Interviewer: The target is DNA polymerase V from Acidobacteriaceae, possibly just one domain of it: METPLDLTEFLIENKAATFLMRVEGDSMKDAGIHDGDLLVVDRSAKPVNGSVVVVAVNGEYTVKRLRRGPDCVWLDPANPRYQPLRVSVGEDLHVFGVVKHAIHTMR

The starting antibody Fv, numbered sequentially along its heavy (H:) and light (L:) chains, is: VH: QVQLQQPGAELVQPGTSVRLSCKASGYTFTSSSVHWVKQRPGQGLEWIGEIVPLIVLANYNEKFKTKATLTVDKSSSTAYMQLSSLTSEDSAVYYCTRLSIVLFAFLYWGQGTLVTVSA VL: DIQMTQSPASLSASVGETVTITCRASGNDNYYIAWYQQKQGKSPQLLVYNGDELLDGVPSRFSGSESGTQYSLKINSLQPEDFGSYYCQHSNLSSSTFGSGTKLELK

Structure prediction before any mutation:
């Protein structure tokens, strides 16, 4: 019999740098992130190739997968209906934090 | 072209407050955070804190939590830092800069504002 | 929080010499490492990001490296324009710490 988990201890590595954010839209559905999900976002985590990140695009936060190129980064949706966004040096895009968990509420 | 414009100097009296400005141009202000760095004469660089303009979230180095207050005016694309209860220890150059996500480093810097606290 | 111990604090060298500046972080983490040069009276200028990657336009005589929690900036065959102050930086998405600096002076 497994010991019950402490949700805070399980989900949160750095409480001071961790934020909860609500998902709107379906651009990441093939990564298991759905409209209305609650994201656990860590601002102290290092974004690496393959990280799911919260980024500011056109004045709004959105969720993308980060893919590093030699002179840029790509922000990839996980939904074939959406297009990747290329960010080159000098174009700067705010990455708010790294998504560590997505919590889907069952109805 | 990305630019961060700061006034060159401020002469202020001890015990007062001063508000430093950092006017951004050449990029969408709400798409990048603004960071502040202190440098006393002949000394090294100290990170003060950052402000995320999109949600107006400030994060501070603990050393500066009671000294500095970071704000933004989105309509003028300007970040501000207020320094309170000024002493001679606050005499320094104060830089604003921004984080590049491609580089994860401070690529663009303001010219710095020299704050001189004197009676 | 992570401390950055930078050494040496000052260094005298002649044109043509090779020098190495080091920084040590106080612990393992998921942070990014950068190196900056600062000429007297000027803003800092980025040289190296992500530990070992040169910013475009930085001469190839500069190189960054890392081993565990120790990071190094090496300058091969010093030129007159290389004299000034050097700082390492340890950062994540929401916080940053600079090393204490190294003043590189002409012998």
């Amino acid at each position: 019999m497994e010991t019950p988990l402490d949700l805070t201890e399980f989900l949160i590595e750095n409480k001071a740098a961790t934020f909860l954010m609500r998902v709107e839209g379906d651009s990441m559905k093939d990564a298991g992130i759905h409209d209305g999900d609650l994201l656990v976002v860590d601002r102290s985590a290092k974004p690496v190739n393959g990280s799911v990140v919260v980024v500011a695009v056109n004045g709004e936060y959105t969720v993308k997968r980060l893919r590093r190129g030699p002179d840029c980064v790509w922000l990839d949706p996980a939904n074939p209906r959406y297009q990747p966004l290329r960010v080159s040096v000098g174009e700067d895009l705010h990455v708010f934090g790294v998504v560590k968990h997505a919590i889907h509420t069952m109805r | 072209q990305v630019q961060l414009q700061q006034p060159g100097a401020e002469l202020v009296q001890p015990g007062t407050s001063v508000r430093l400005s950092c006017k951004a141009s050449g990029y969408t202000f709400t798409s990048s955070s603004v960071h502040w760095v202190k440098q006393r004469p002949g000394q090294g660089l100290e990170w003060i804190g950052e402000i995320v303009p999109l949600i107006v979230l400030a994060n501070y180095n603990e050393k500066f939590k009671t000294k500095a207050t970071l704000t933004v005016d989105k309509s003028s694309s300007t970040a501000y830092m207020q320094l309170s209860s000024l002493t001679s220890e606050d005499s320094a150059v104060y830089y604003c800069t921004r984080l590049s996500i491609v580089l994860f480093a401070f690529l663009y810097w303001g010219q710095g504002t020299l704050v001189t606290v004197s009676a | 929080d992570i401390q950055m111990t930078q050494s040496p604090a000052s260094l005298s060298a002649s044109v043509g010499e090779t020098v190495t500046i080091t920084c040590r972080a106080s612990g393992n983490d998921n942070y990014y490492i950068a190196w900056y040069q600062q000429k007297q009276g000027k803003s800092p200028q980025l040289l190296v990001y992500n530990g070992d990657e040169l910013l475009d336009g930085v001469p190839s005589r500069f190189s960054g490296s890392e081993s565990g929690t120790q990071y190094s900036l090496k300058i091969n065959s010093l030129q007159p324009e290389d004299f000034g102050s050097y700082y390492c930086q340890h950062s994540n998405l929401s916080s940053s710490t600079f090393g204490s600096g190294t003043k590189l002076e002409l012998k």

Designer: Every structure and outcome here is a computed prediction, not a laboratory measurement.

Interviewer: Take H:S31N+L:S94Y. H:S31 makes a backbone hydrogen bond with target H94, and L:S94 lies against target R43. Does this mutant strengthen or weaken the modelled complex?

Designer: It does neither, so the starting design remains the incumbent. H:N31 keeps that bond and reaches target L93, while L:Y94 adds target A16, A17 and S44 and a backbone bond with R43. Extra contact alone apparently isn't enough.

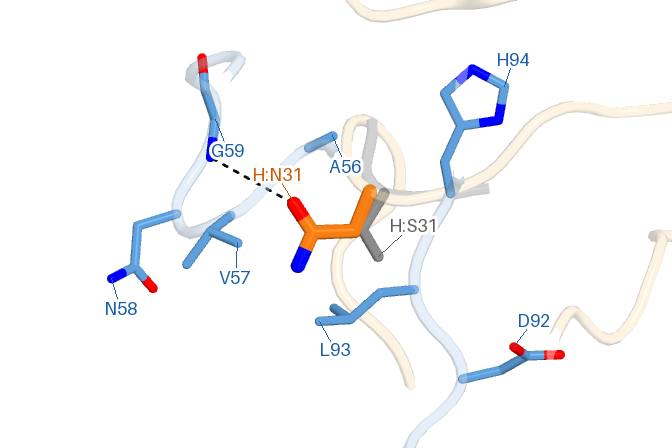
H:S31N near target L93 and H94, with the old side chain gray, the new one orange and the target's residues blue. These views use one predicted model apiece and draw its polar contacts as dashes; the text follows the consensus of the predictions, so the two can differ.

Interviewer: In H:Y27F+L:E53Y, neither original residue has a steady hold on the target. Would you keep this mutant or drop it?

Designer: Keep it; predicted binding improves, making it the incumbent. The new residues don't engage the target either, but H:S31 gains contacts with target A56 and G59, and H:S33 with target H94. The effect may be indirect, and I can't assign it to either mutation.

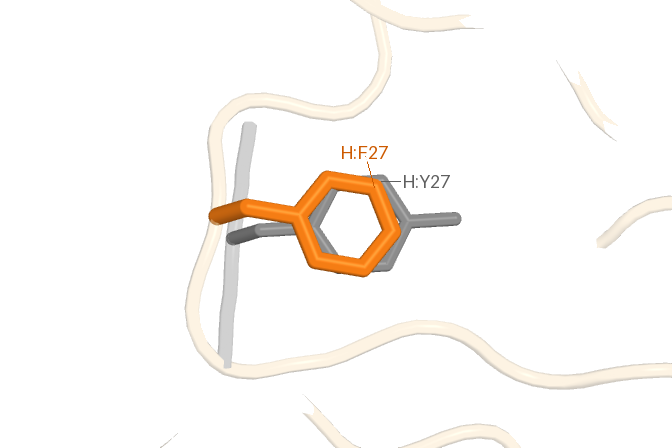
H:Y27F, with no target residue close enough to be drawn.

Interviewer: Now H:S33D+H:L57Y. H:S33 touches target H94, and H:L57 rests on target F19 and F96. How does this alter the modelled interaction?

Designer: It's enhanced, and both mutations carry forward. H:D33 still meets H94, while H:Y57 keeps F19 but leaves F96. A carboxylate can partner a histidine, and an aromatic ring suits a phenylalanine, so either could contribute.

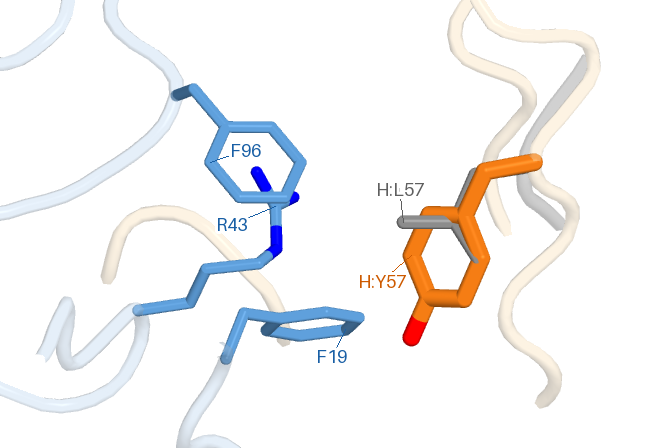
H:L57Y beside target F19, R43 and F96.

Interviewer: I only have budget for predicted improvements. Does H:D33Y+H:Y57L, replacing those partners of target H94 and F19, qualify?

Designer: It doesn't; predicted binding falls sharply. H:Y33 still touches H94 and the restored leucine meets target F96, but H:S31 loses target A56 and N58, and H:L54 loses target E60. A bulky ring at H:33 may disturb its neighbours, though the reversion could also cost something.

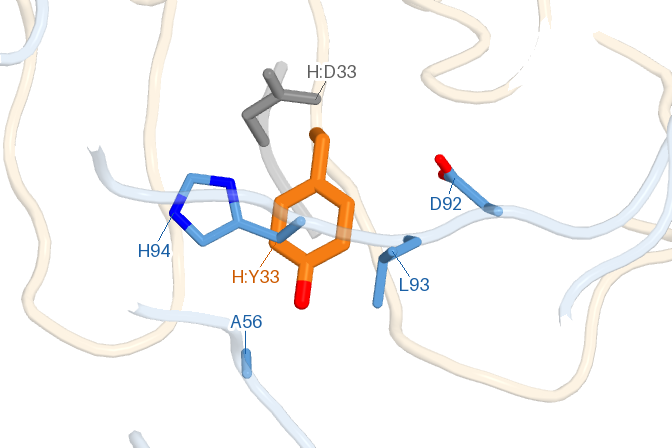
H:D33Y with target A56, D92, L93 and H94.

Interviewer: Consider H:L103I+L:L93F. H:L103 touches target V89. L:L93 nestles among target R43, P47, V95 and G97, bonding to R43 through its backbone. Is the modelled complex stronger or weaker?

Designer: Much weaker. Both positions keep their contacts, and L:F93 adds target F96, so the contacts don't explain it. One of the new shapes may fit poorly.

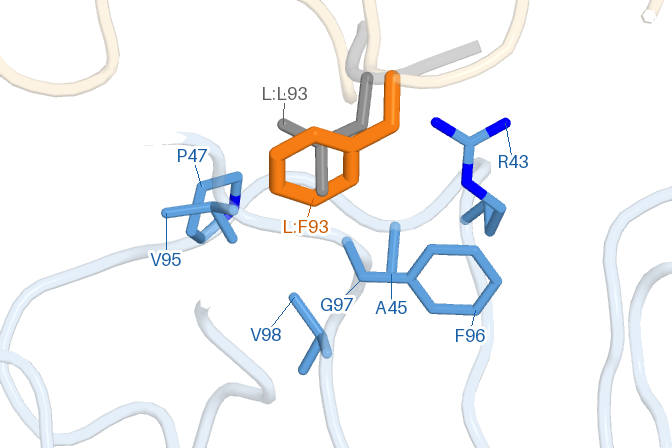
L:L93F among target R43, P47, V95, F96 and G97.

Interviewer: L:N30Y+L:L93Y changes that same leucine, plus an asparagine that hydrogen-bonds to the backbone of target S44 and K46. Keep or drop?

Designer: Drop it; predicted binding suffers badly. L:Y30 loses those bonds and only grazes K46. L:Y93 gives up target G97 and part of the hold on R43. Both sites may be too confined for tyrosine.

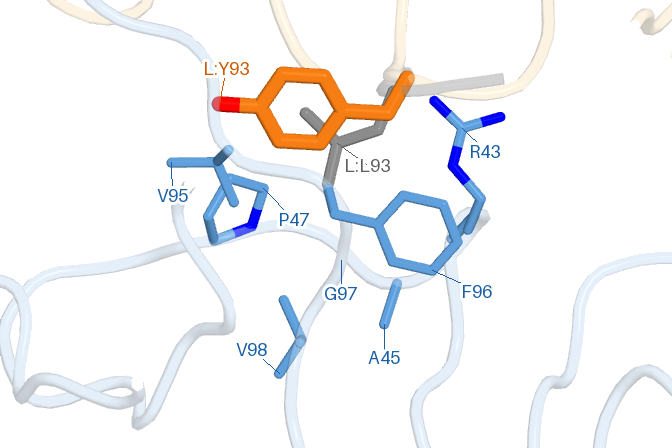
L:L93Y near target R43, P47 and V95.

Interviewer: In H:S32R+H:Y108M, the serine only brushes target H94, and the tyrosine skims target V89 and G90. What happens to the computed interaction?

Designer: It's diminished. H:R32 bonds to the backbone of target E91 and D92, but H:M108 has no lasting contact, and H:S31 loses its bond to target N58. The arginine's gains may come at its neighbour's expense.

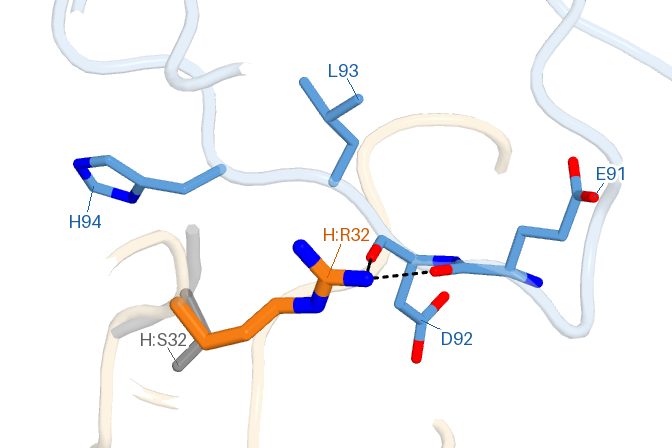
H:S32R alongside target E91, D92 and H94.

Interviewer: Does H:S31G+H:I55L earn a place in the budget? H:S31 touches target A56 and bonds to the backbone of N58, G59 and H94. H:I55 lies on target Y61 and F96.

Designer: No, expected binding goes down. H:L55 keeps the same partners, whereas H:G31 retains only the backbone bond with H94. Losing the serine hydroxyl is a plausible cause, though it isn't tested alone.

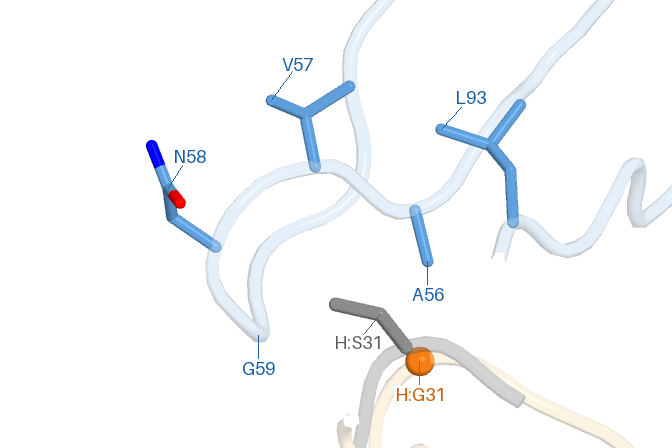
H:S31G near target A56, N58 and G59.

Interviewer: H:Y57F+L:L93K alters the ring against target F19 and the leucine between target R43, P47, V95 and G97. Does it strengthen or weaken the prediction?

Designer: It weakens it greatly. H:F57 keeps F19 and adds R43. L:K93 bonds to the backbone of V95 but loses G97. I suspect a positive charge is unwelcome in a largely nonpolar spot beside an arginine.

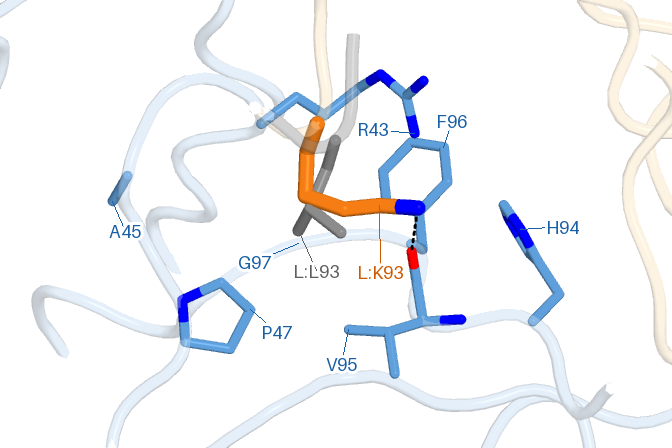
L:L93K among target R43, P47, V95 and G97.

Interviewer: Would you keep H:L54R+H:S100K? H:L54 covers target G59, E60 and Y61, and H:S100 hydrogen-bonds to target D92.

Designer: I'd drop it; modelled binding is far worse. H:R54 forms a salt bridge with E60, but H:K100 trades D92 for the backbone of target V89 and E91, and H:S31 loses target A56 and N58. Long cationic side chains may disrupt the close fit, even near acidic residues.

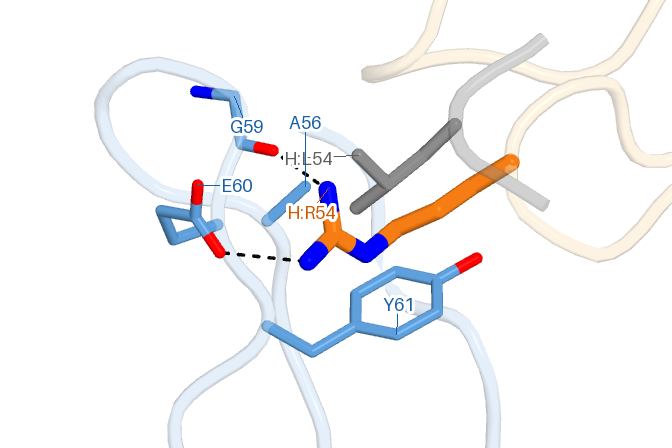
H:L54R beside target G59, E60 and Y61.

Interviewer: In H:I55D+H:A58V, the isoleucine contacts target Y61 and F96, while the alanine has no consistent partner. How does the predicted interaction change?

Designer: It's enhanced, and this becomes the incumbent. H:D55 hydrogen-bonds to Y61, while H:V58 stays clear of the target. H:D33 now bonds to target H94, and H:Y57 reaches target R43 and F96. Aspartate may suit the tyrosine's hydroxyl while leaving F96 to H:Y57, although the valine could help indirectly.

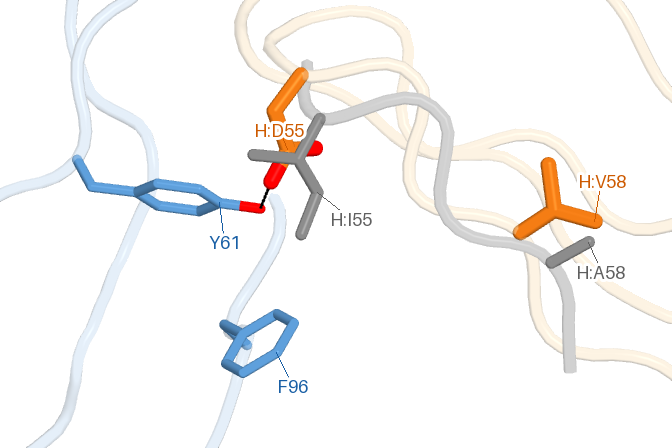
H:I55D+H:A58V with target Y61 and F96.

Interviewer: Is H:S31Y+L:S94Y worth funding? H:S31 still engages target A56, N58, G59 and H94, and L:S94 touches target R43 and bonds with its backbone.

Designer: It isn't; predicted binding declines. L:Y94 adds target A16 and A17, but H:Y31 loses A56 and the G59 bond. H:D33 also loses its H94 bond, and H:I101 lets go of target D92. Since L:S94Y appears in an earlier neutral mutant, bulk at H:31 is the likelier culprit.

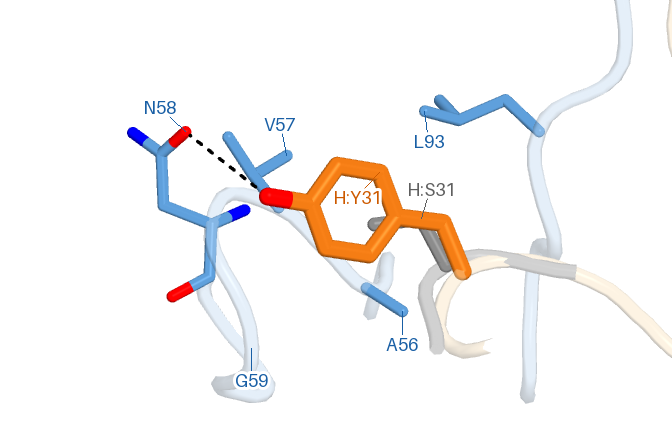
H:S31Y near target A56, N58 and G59.

Interviewer: H:S31N+H:L107V replaces that same serine and a leucine touching target V89. Stronger or weaker in the model?

Designer: Neither, so the incumbent stands. H:N31 preserves the bonds to target N58, G59 and H94, exchanging A56 for V57 and L93. H:V107 still reaches V89. A compact polar residue seems sufficient at H:31.

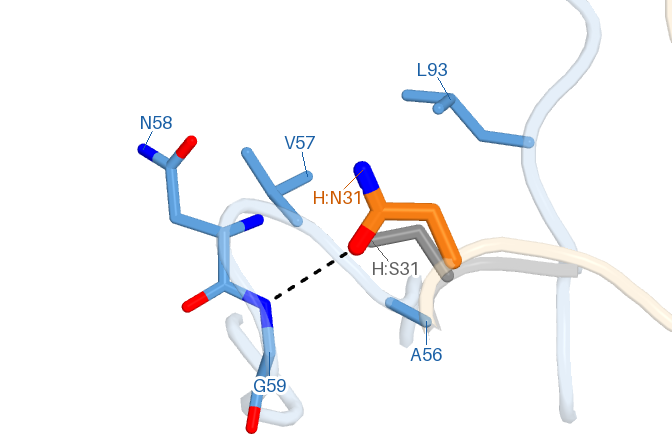
H:S31N with target V57, N58, G59 and L93.

Interviewer: What about H:D55N+H:V102I? H:D55 bonds to target Y61. H:V102 sits among target C72, V73, V87, S88 and V89, its backbone bonding to R68. Keep or drop?

Designer: Drop it; computed binding deteriorates steeply. The hydrogen bonds survive, and H:I102 loses only C72, which hardly explains so large a fall. The aspartate's charge may matter, or the valine's site may lack room for another carbon.

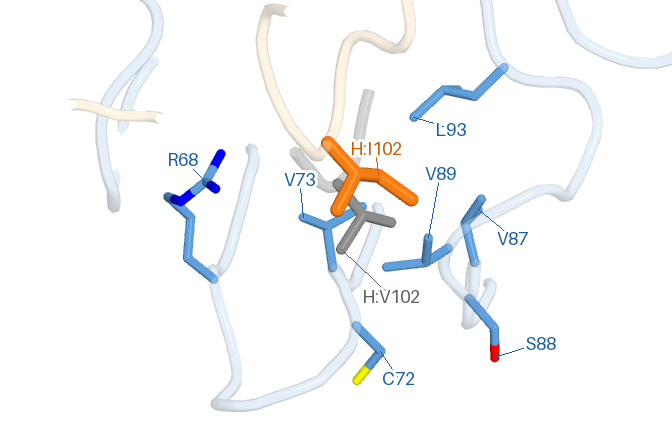
H:V102I among target R68, C72, V73, V87 and V89.

Interviewer: With H:V52M+L:N92W, the valine leans on target H94 and the asparagine lightly contacts target R43 and S44. How is the modelled interaction affected?

Designer: It's greatly diminished. H:M52 keeps H94 and L:W92 rests on S44, but H:Y57 and L:L93 no longer lie against R43, and H:S31 loses its bond to target G59. The larger side chains may displace established contacts.

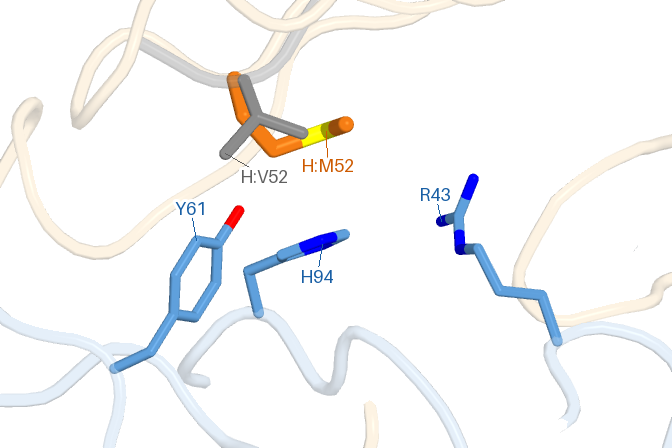
H:V52M near target R43, Y61 and H94.

Interviewer: Does H:D33F+L:L93I qualify for my budget? H:D33 hydrogen-bonds to target H94, and L:L93 has its backbone bonds to target R43 and its niche by P47, V95 and G97.

Designer: It doesn't; predicted binding plunges. H:F33 spreads over target H94, V95 and F96, while H:V52 loses H94 and H:Y57 loses F96, which suggests crowding. L:I93 stays in the niche but lacks the R43 bonds, perhaps because it branches closer to the backbone.

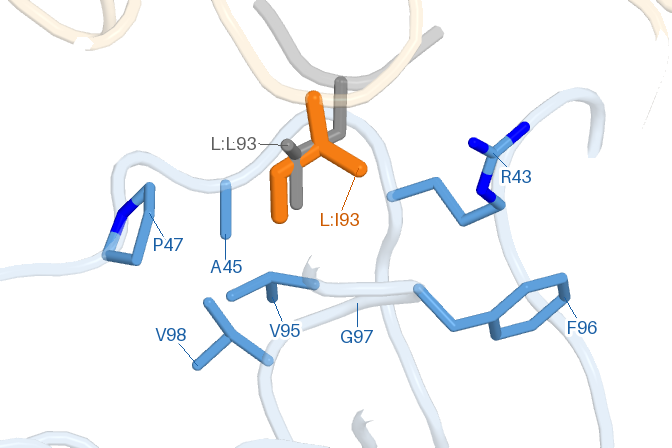
L:L93I among target R43, P47, V95, F96 and G97.

Interviewer: H:L54N+L:L93G replaces the leucine over target G59, E60 and Y61, and the one by target R43, P47 and V95. Does the computed complex strengthen or weaken?

Designer: It weakens markedly, and the binder shifts position. H:N54 has no stable contact, and L:G93 makes only a backbone bond with target K46. New salt bridges from H:D33 and H:E50 to K46 don't compensate. The leucines probably help seat the antibody.

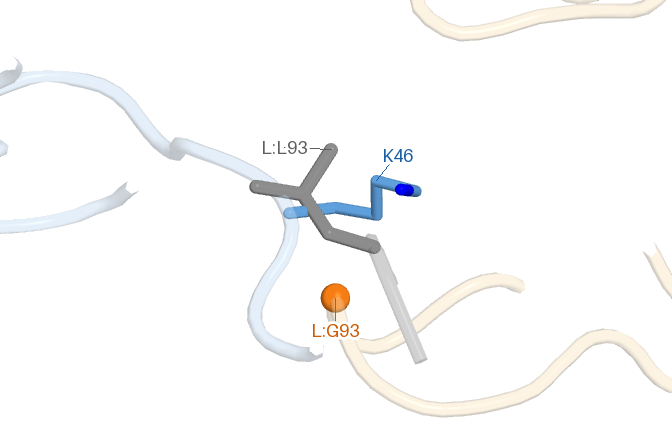
L:L93G near target K46, with the old binder laid onto the new pose.

Interviewer: Which design comes out best overall?

Designer: The incumbent, carrying H:Y27F+H:S33D+H:I55D+H:L57Y+H:A58V+L:E53Y. It is predicted to bind far better than the start, with a confidently modelled interface. Its sequence is: VH: QVQLQQPGAELVQPGTSVRLSCKASGFTFTSSDVHWVKQRPGQGLEWIGEIVPLDVYVNYNEKFKTKATLTVDKSSSTAYMQLSSLTSEDSAVYYCTRLSIVLFAFLYWGQGTLVTVSA VL: DIQMTQSPASLSASVGETVTITCRASGNDNYYIAWYQQKQGKSPQLLVYNGDYLLDGVPSRFSGSESGTQYSLKINSLQPEDFGSYYCQHSNLSSSTFGSGTKLELK

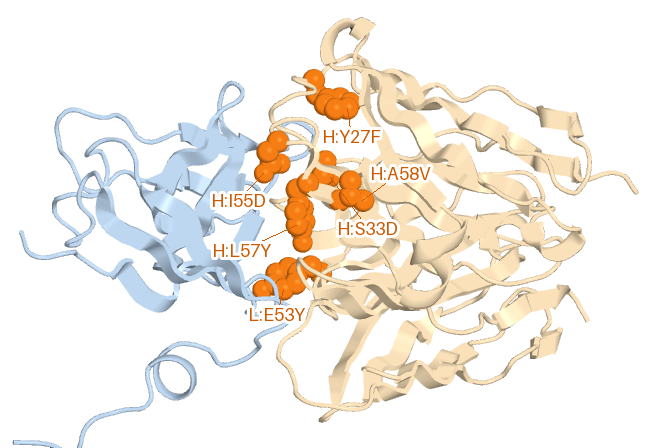
The whole final complex, with the target pale blue, the binder pale orange and the side chains that differ from the start as orange spheres.

Interviewer: So what does this target want from a binder?

Designer: The mutations come in pairs, so individual preferences are inferences. The predictions favor compact polar residues at the hydrogen-bonding sites: serine or asparagine at H:31 for target N58 and G59, aspartate at H:33 for target H94, aspartate at H:55 for target Y61, serine at H:100 for target D92, and asparagine at L:30 for target S44 and K46.

Around those, they favor closely fitting hydrophobic and aromatic side chains: valine at H:52 against target H94, leucine at H:54 over target G59 to Y61, tyrosine at H:57 across target F19, R43 and F96, and valine at H:102 by target V87 and V89. Leucine at L:93, between target R43, P47 and V95, looks especially worth keeping, as every mutant replacing it fares far worse. H:E50's salt bridge to target R43, H:R98 and H:I101 at target D92, and H:F104 and L:Y32 at target P47 also carry the interface, though no substitution tests them.

The predictions disfavor rings at H:31, H:33 and L:30, extra bulk at H:52 or L:92, and long positive side chains at H:32, H:54, H:100 or L:93. They tend to reward preserving the existing fit over adding a contact at a neighbour's expense.